# Shaping a helical binder for Culicoides CSON005135

Our target is the CSON005135 protein from Culicoides, a genus of biting midges. The sequence we're working with may be just one domain of it.

Here is the target: MKFSLIFICFSLGLLKMNFGVSAEEDPNEEKIKMAEQFAESCYGKDGTTKADFDFMFREKHLPETRPQKCLGACMHEQFETIKDNKFNRETFVALLKGVANDEKKNPVIEEMGETCEKIVEEDRCELAHKLTLCFIEVAEKHGYDFQKLQNGEI

The site is mostly helical and mixes hydrophobic side chains with charged ones. Facing it is a minibinder of 70 residues, whose starting contacts come largely from the first of two helices.

Here is the starting binder: MSEELKEAKELHDELIVARIFAKFFYNQARKRAEEGDEEAAEAARELGELVAELEELIRVAEEEIRELEQ

The predicted pose of the binder on its target:
């Protein structure tokens, strides 16, 4: 039991270590490297490649092709934020709160979960895409840039 | 919201995140074990036990939250 609690704190610490990076390093590089570990099992599925990861996460573009949308779905599925072709609000909110690590942002994160849970889409890749657009819309409504929020920058 | 309910929800969030990472590392260890890595096989067994423990703790936390919200 005690070791399980230490593991939980260590896991959350790993997520949070991508914040407050010194001016000497790219503050997002550690998060991108962690995300890439999750993306590696997605390559080769639905035509997804490392180039799609680089386009979306290193060059910071929204998905433009089906393989890119499917990479988003695959990553959501590994995080269990999409499960059984449905948005898993509970897991998404828990994960994003941990990544943002800022209690002032928790109400916006809860609103993302509540608002975007209403999306219905049969295609898992299009579901992931619509979820991203929905998260952006909610964040911008409250003056946040979702990509910066997701990276813990604001 | 009561302080007890807030603490239960925070713990629940932490448990969910821990399960995500435990499952990820479990799957990585299992793949390496299938390739013959004996250290990975041991890690997969330990991570599998951790995942099961986390699932039980999550269930208990969810039940506690339901009781506190009634």
């Amino acid at each position: 039991m005690k070791f399980s609690l230490i593991f939980i704190c260590f896991s959350l610490g790993l997520l949070k270590m991508n914040f407050g990076v010194s001016a000497e390093e790219d503050p997002n590089e550690e998060k991108i490297k962690m995300a890439e570990q999750f993306a590696e099992s997605c390559y080769g599925k639905d035509g997804t490649t490392k180039a799609d990861f680089d386009f979306m996460f290193r060059e910071k573009h929204l998905p433009e092709t089906r393989p890119q949308k499917c990479l988003g779905a695959c990553m959501h599925e590994q995080f269990e934020t999409i499960k059984d072709n449905k948005f898993n609000r509970e897991t998404f909110v828990a994960l994003l709160k941990g990544v943002a690590n800022d209690e002032k942002k928790n109400p916006v994160i809860e609103e993302m979960g509540e608002t975007c849970e209403k999306i219905v889409e049969e295609d898992r890749c299009e579901l992931a895409h619509k979820l991203t657009l929905c998260f952006i819309e909610v964040a911008e409504k409250h003056g946040y840039d979702f990509q910066k929020l997701q990276n813990g920058e604001i | 919201m009561s302080e007890e309910l807030k603490e239960a929800k925070e713990l629940h969030d932490e448990l969910i995140v821990a399960r995500i990472f435990a499952k990820f590392f479990y799957n990585q260890a299992r793949k390496r074990a299938e390739e013959g890595d004996e250290e990975a096989a041991e890690a997969a067994r330990e991570l599998g036990e951790l995942v099961a423990e986390l699932e039980e703790l999550i269930r208990v936390a969810e039940e506690e939250i339901r009781e506190l919200e009634q």

At the outset, binder I16, V17, I20, F21 and F24 lie along a surface that includes target F38, F79, T91, A94 and L95. Binder K23 forms a salt bridge with target E80, while binder E10 and E62 sit near like charges, target E103 and E90 respectively.

Every structure here is computed, and every verdict on binding is a prediction from a modeled interface, with nothing measured. Each round starts from the running best and is judged against it.

## The middle of the first helix

Round 1 makes three changes together: L to G at position 15, I to K at position 20 and A to E at position 22. Binder I20 packs against target F79, T91 and L95, while L15 and A22 have no steady contact with the target. On the prediction, I'd call this combination a heavy loser for binding, so we keep the starting design.

The model can no longer place the binder with confidence. Lysine brings a charge into a largely hydrophobic patch, and glycine tends to weaken a helix. Either could hurt, as could the glutamate, and this round can't separate them.

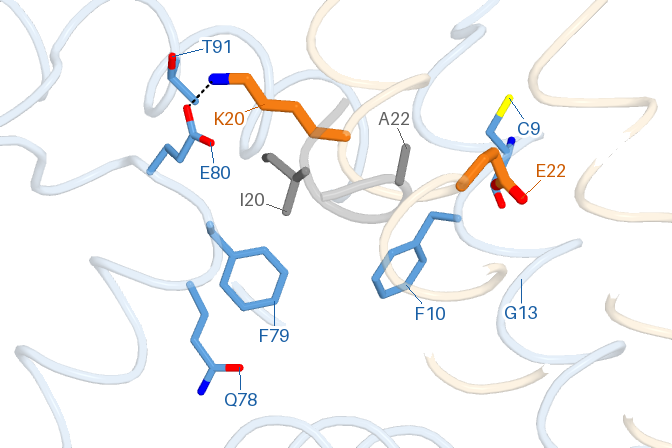
Binder changes I to K at position 20 and A to E at position 22 are shown near target F79, E80 and T91, with old side chains gray, new ones orange and target residues blue. Here and below, any dashes link polar atoms that lie close in one sampled model; the text counts only contacts that most of the models share.

## The edge at target E90

Round 2 changes H to K at position 12, in the first helix, where the histidine rests against target E90. The lysine variant is predicted to bind more avidly, and it becomes the running best.

K12 keeps that packing and adds a salt bridge to E90. Lysine is more reliably positive than histidine, which probably suits this acidic neighbor. The pose also shifts: binder I20 reaches target F38, and binder K23 packs against target E80, though it also comes near the like charge of target K83.

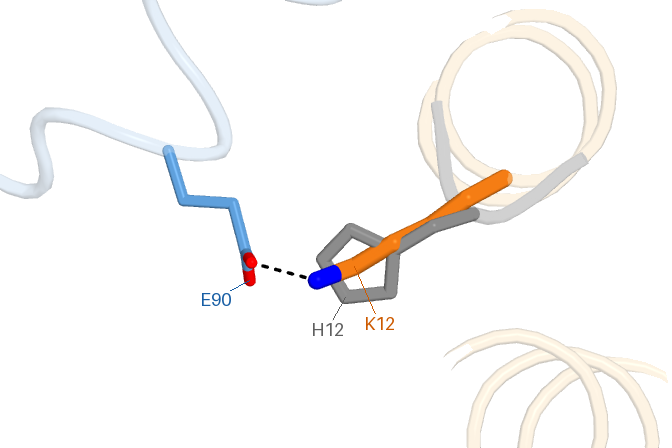
The binder's H to K change at position 12 is shown with target E90.

Round 3 tries K to L at position 12, replacing the lysine that both touches and pairs with target E90. The model suggests that this leaves affinity lower than before, so K12 stays.

Leucine only grazes E90 and cannot form the salt bridge. As the binder moves, its I20 loses target L95 and its K23 leaves the vicinity of target K83. Taken together, histidine, lysine and leucine suggest that positive charge is what helps here.

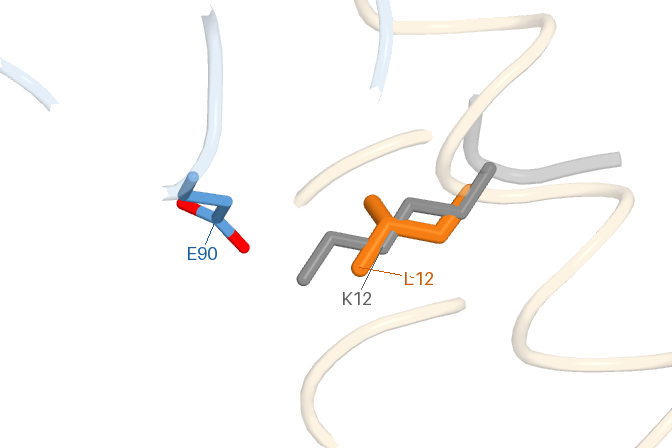
The binder's K to L change at position 12 is shown with target E90.

## Around the first helix's aromatic residues

Round 4 changes F to N at position 25, a first-helix residue with no steady target contact. With asparagine in place, the binder is predicted to outperform the running best, and we carry N25 forward.

The asparagine makes no steady contact either, so the contacts don't explain this gain.

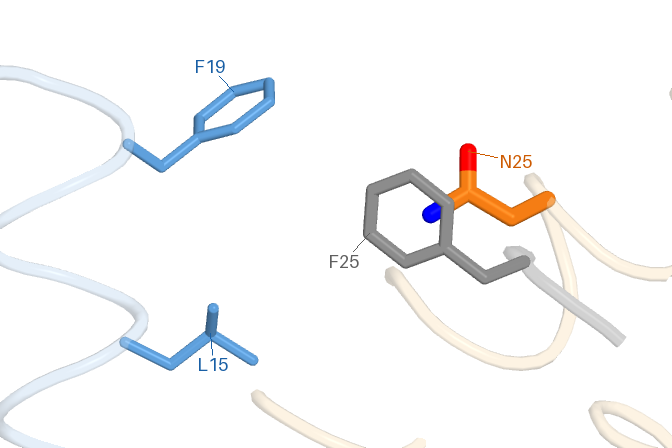
The binder's F to N change at position 25 is shown with target L15 and F19.

Round 5 changes A to D at position 18, where the alanine just brushes target L12. The predicted outcome for engagement of the target is essentially no change, and we keep alanine.

The pose shifts, and the aspartate finds no lasting partner. It seems that little is given up and little is gained.

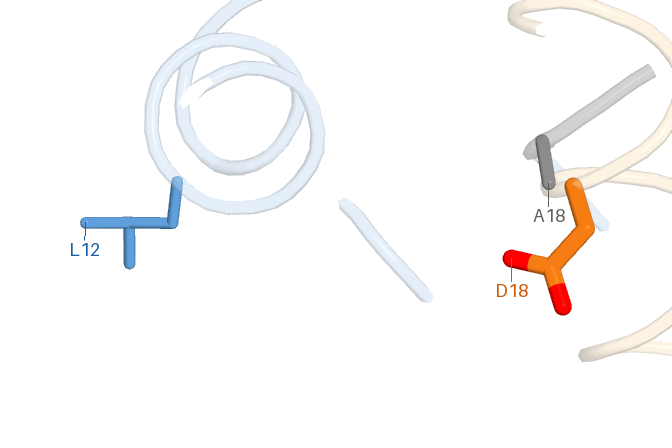
The binder's A to D change at position 18 is shown with target L12.

Round 6 changes N to R at position 27, farther along the same helix, where asparagine has no steady hold on the target. The arginine form is expected to grip more tightly, and it takes over as the running best.

In an adjusted pose, R27 hydrogen-bonds to target Q78, including its backbone. Arginine is long and ends in a group rich in hydrogen-bond donors, so it plausibly spans a gap that asparagine cannot.

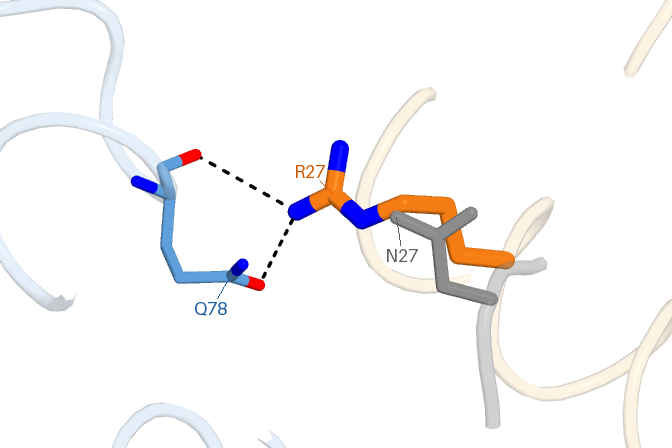
The binder's N to R change at position 27 is shown with target Q78.

## Charged residues along the rim

Round 7 changes D to L at position 13. In the running best, this first-helix aspartate packs against target A94 and forms a salt bridge with target K97. Going by the model, I'd call leucine a loser for binding by a wide margin, so D13 stays.

Leucine still touches A94, but the salt bridge is gone. The pose moves too, and binder R27 loses its bond to the backbone of target Q78. My inference is that the charge pair helps position the whole helix, which hydrophobic contact alone fails to do here.

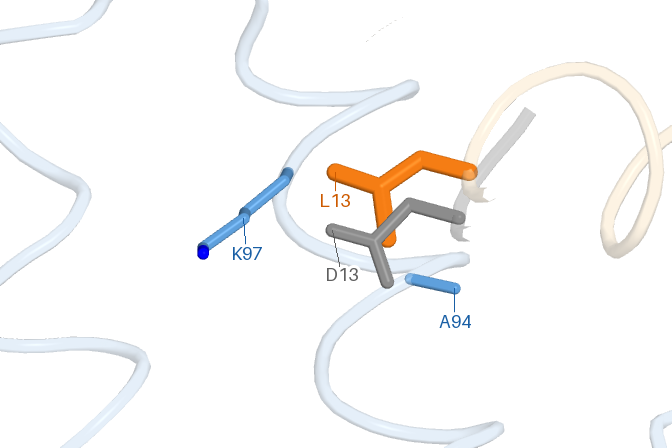
The binder's D to L change at position 13 is shown with target A94 and K97.

Round 8 combines A to D at position 18, K to R at position 23 and E to R at position 62. Binder A18 currently has no steady contact, and K23 packs against target E80 and pairs with its charge. Binder E62, on the second helix, sits close to the equally negative target E90. This variant is predicted to bind more avidly than the running best, and all three changes go forward.

With the pose shifted, D18 packs against target L12 and forms a salt bridge with target K16. R23 preserves the packing and salt bridge at E80, and R62 turns a likely repulsion into a salt bridge with E90. Better charge matching is a reasonable explanation, but we can't credit any single change. Remember that D18 by itself made little predicted difference in an earlier design, so its contacts appear to depend on context.

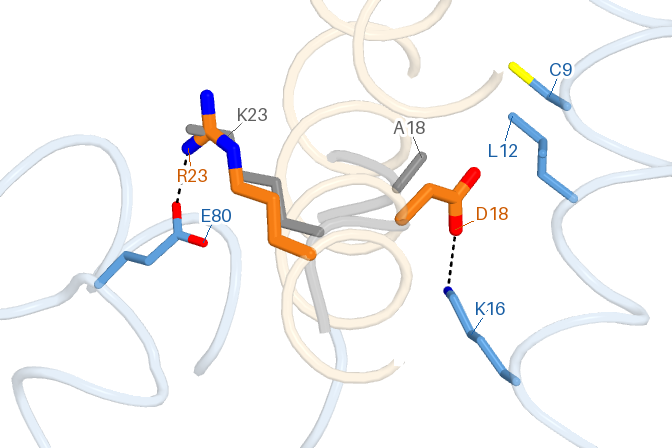
Binder changes K to R at position 23 and A to D at position 18 are shown with target L12, K16 and E80.

## The hydrophobic center

Round 9 changes I to V at position 20, where the isoleucine packs against target F38, F79, T91 and L95. The model suggests that affinity stays about where it was, and we retain I20.

The binder settles differently, with valine against target F79 and E80. That rearrangement may compensate for the shorter side chain. Notice that a residue can lose several partners without a clear predicted cost.

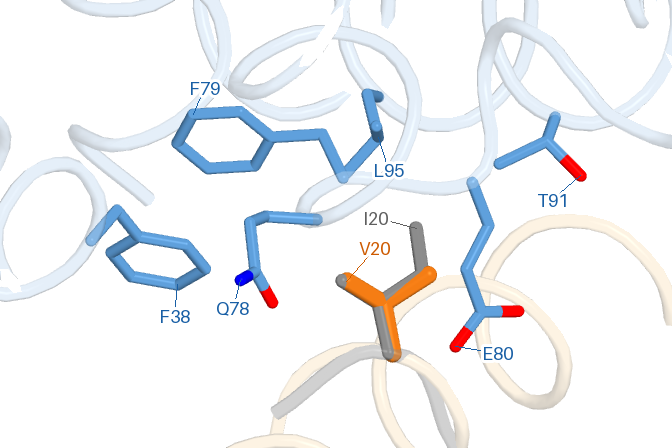
The binder's I to V change at position 20 is shown with target F38, F79, E80, T91 and L95.

## The margins of both helices

Round 10 changes L to A at position 11, in the first helix, where leucine makes no steady target contact. With alanine in place, the binder roughly matches the running best in predicted binding, so L11 remains.

Alanine doesn't engage the target either, suggesting that the interface has little use for bulk here.

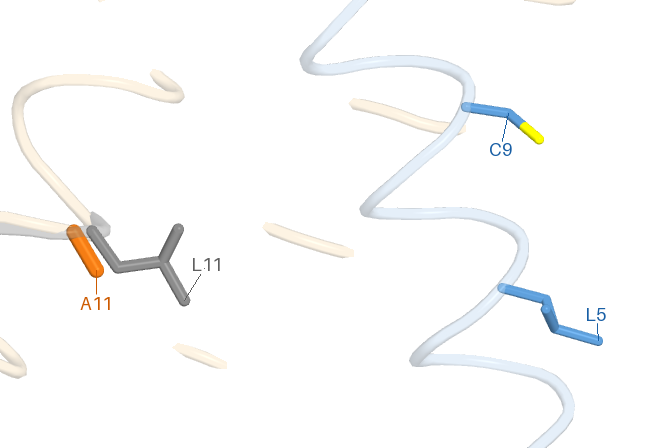
The binder's L to A change at position 11 is shown with target L5 and C9.

Round 11 changes E to A at position 49, a second-helix glutamate without a regular partner on the target. The computed outcome for target engagement is no real change, and we keep E49.

The alanine also stays clear, and the lost charge is probably too distant to matter.

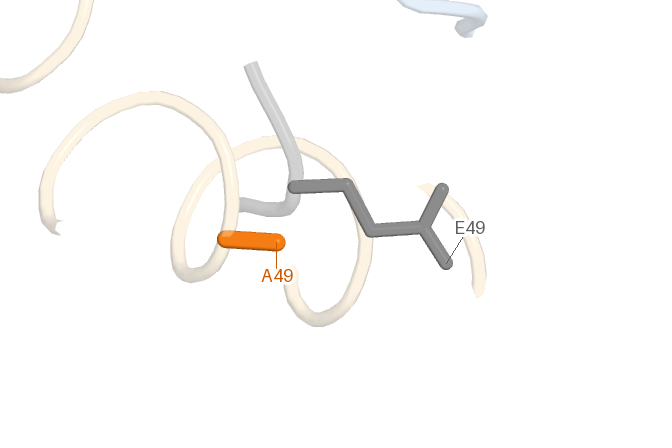
The binder's E to A change at position 49 is shown, with no target residue close enough to draw.

Round 12 changes K to L at position 9, early in the first helix, where lysine has no lasting target contact. The leucine form is predicted to grip about as tightly, so K9 stays.

Although the pose shifts, leucine finds nothing to pack against, which may be why the added hydrophobicity brings no benefit.

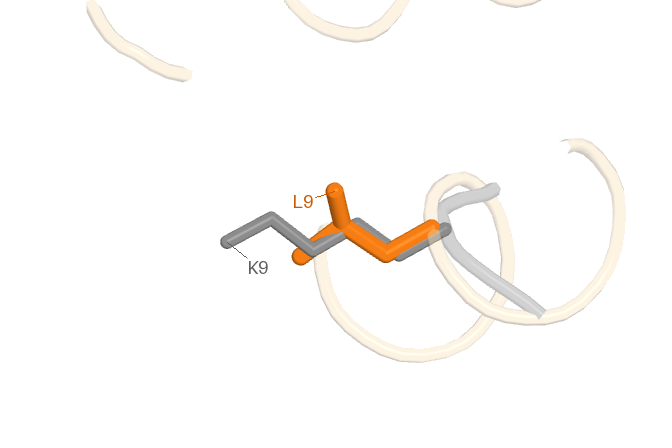
The binder's K to L change at position 9 is shown, with no target residue near enough to appear.

Round 13 changes V to I at position 51, another second-helix residue with no steady target contact. I'd call this neutral for predicted binding, and we keep valine.

The binder moves, but the extra carbon apparently still falls short of the target.

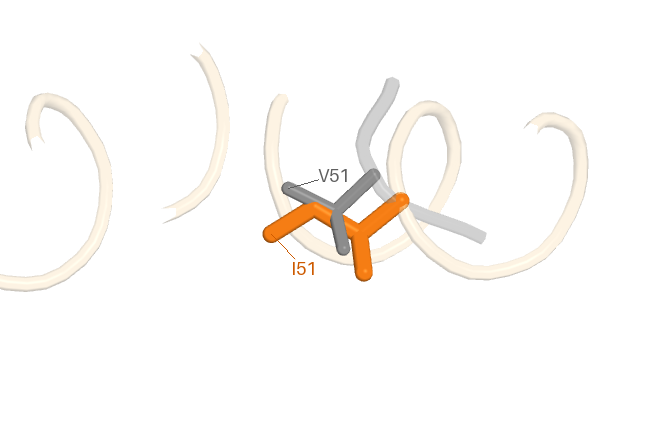
The binder's V to I change at position 51 is shown, with no target residue in drawing range.

Round 14 changes I to L at position 58, where the second helix again makes no steady contact. This variant is expected to bind about as well as the running best, so I58 remains.

Leucine gains no partner. Elsewhere, binder I20 loses its contact with target L95, which the interface seems able to tolerate.

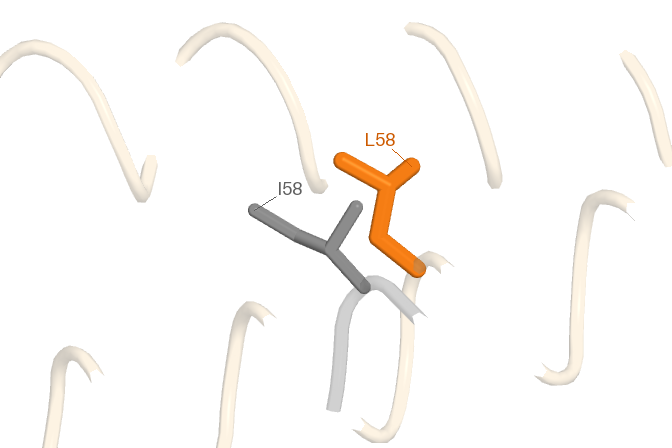
The binder's I to L change at position 58 is shown, with no target residue close by.

## The contacts at target Q78 and L12

Round 15 changes R to Y at position 27, replacing the arginine that hydrogen-bonds to target Q78 and its backbone. The model suggests that this lowers affinity, and R27 stays.

Tyrosine makes no steady contact, and binder I20 again loses target L95. Since that second loss was tolerated in the previous round, the missing hydrogen bonds are the likelier cause. Neither short asparagine nor rigid tyrosine seems able to reproduce arginine's flexible reach.

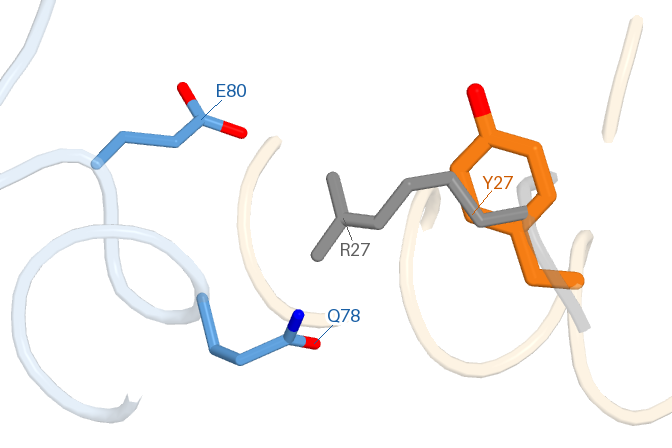
The binder's R to Y change at position 27 is shown with target Q78 and E80.

Round 16 changes L to I at position 50, where the second-helix leucine packs against target L12. With isoleucine in place, the binder is predicted to perform much like the running best, so we keep L50.

Isoleucine has no steady target contact. Binder D18 and L54 also touch L12 in the running best, which may make this contact dispensable.

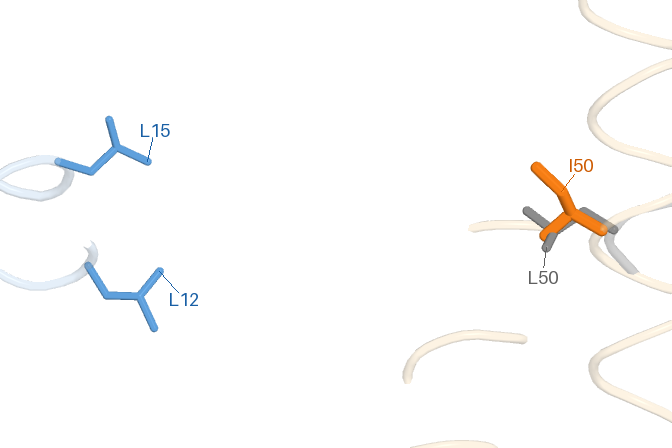
The binder's L to I change at position 50 is shown with target L12 and L15.

## The whole interface

The best design overall comes from round 8 and differs from the start by carrying K12, D18, R23, N25, R27 and R62. Its predicted binding is far better than the start's, and its modeled interface is confident.

Here is its sequence: MSEELKEAKELKDELIVDRIFARFNYRQARKRAEEGDEEAAEAARELGELVAELEELIRVAREEIRELEQ

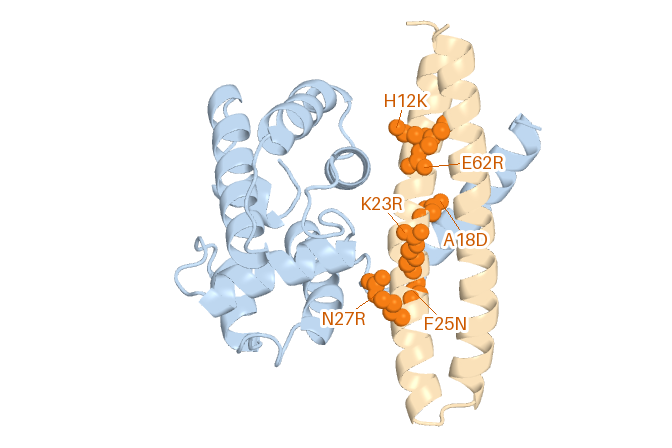
The whole final complex is shown with the target pale blue, the binder pale orange and the side chains that differ from the start as orange spheres.

So what does this target want? The predictions favor a hydrophobic stripe along the binder's first helix. I16 and V17 meet target A94, I20 lies against target F38, F79, T91 and L95, and F21 and F24 meet target F19 and F38. Of these, only position 20 was varied, and it tolerates valine. From the second helix, L50 and L54 touch target L12, and L57 touches target I8.

Around that stripe, the predictions favor complementary polar side chains. The clearest cases are a positive residue at binder position 12 for target E90, a negative one at 13 for target K97, and arginine at 27 for target Q78. Binder D18, R23 and R62, facing target K16, E80 and E90, are supported as a group. N25 is favored too, for reasons the contacts don't reveal.

The predictions argue against trading those polar partners for leucine at 12 or 13 or tyrosine at 27, and against combining glycine at 15, lysine at 20 and glutamate at 22. The changes tried at binder positions 9, 11, 49, 50, 51 and 58 make little predicted difference. What the models favor is keeping the hydrophobic center and matching the charges and hydrogen-bond partners around its rim.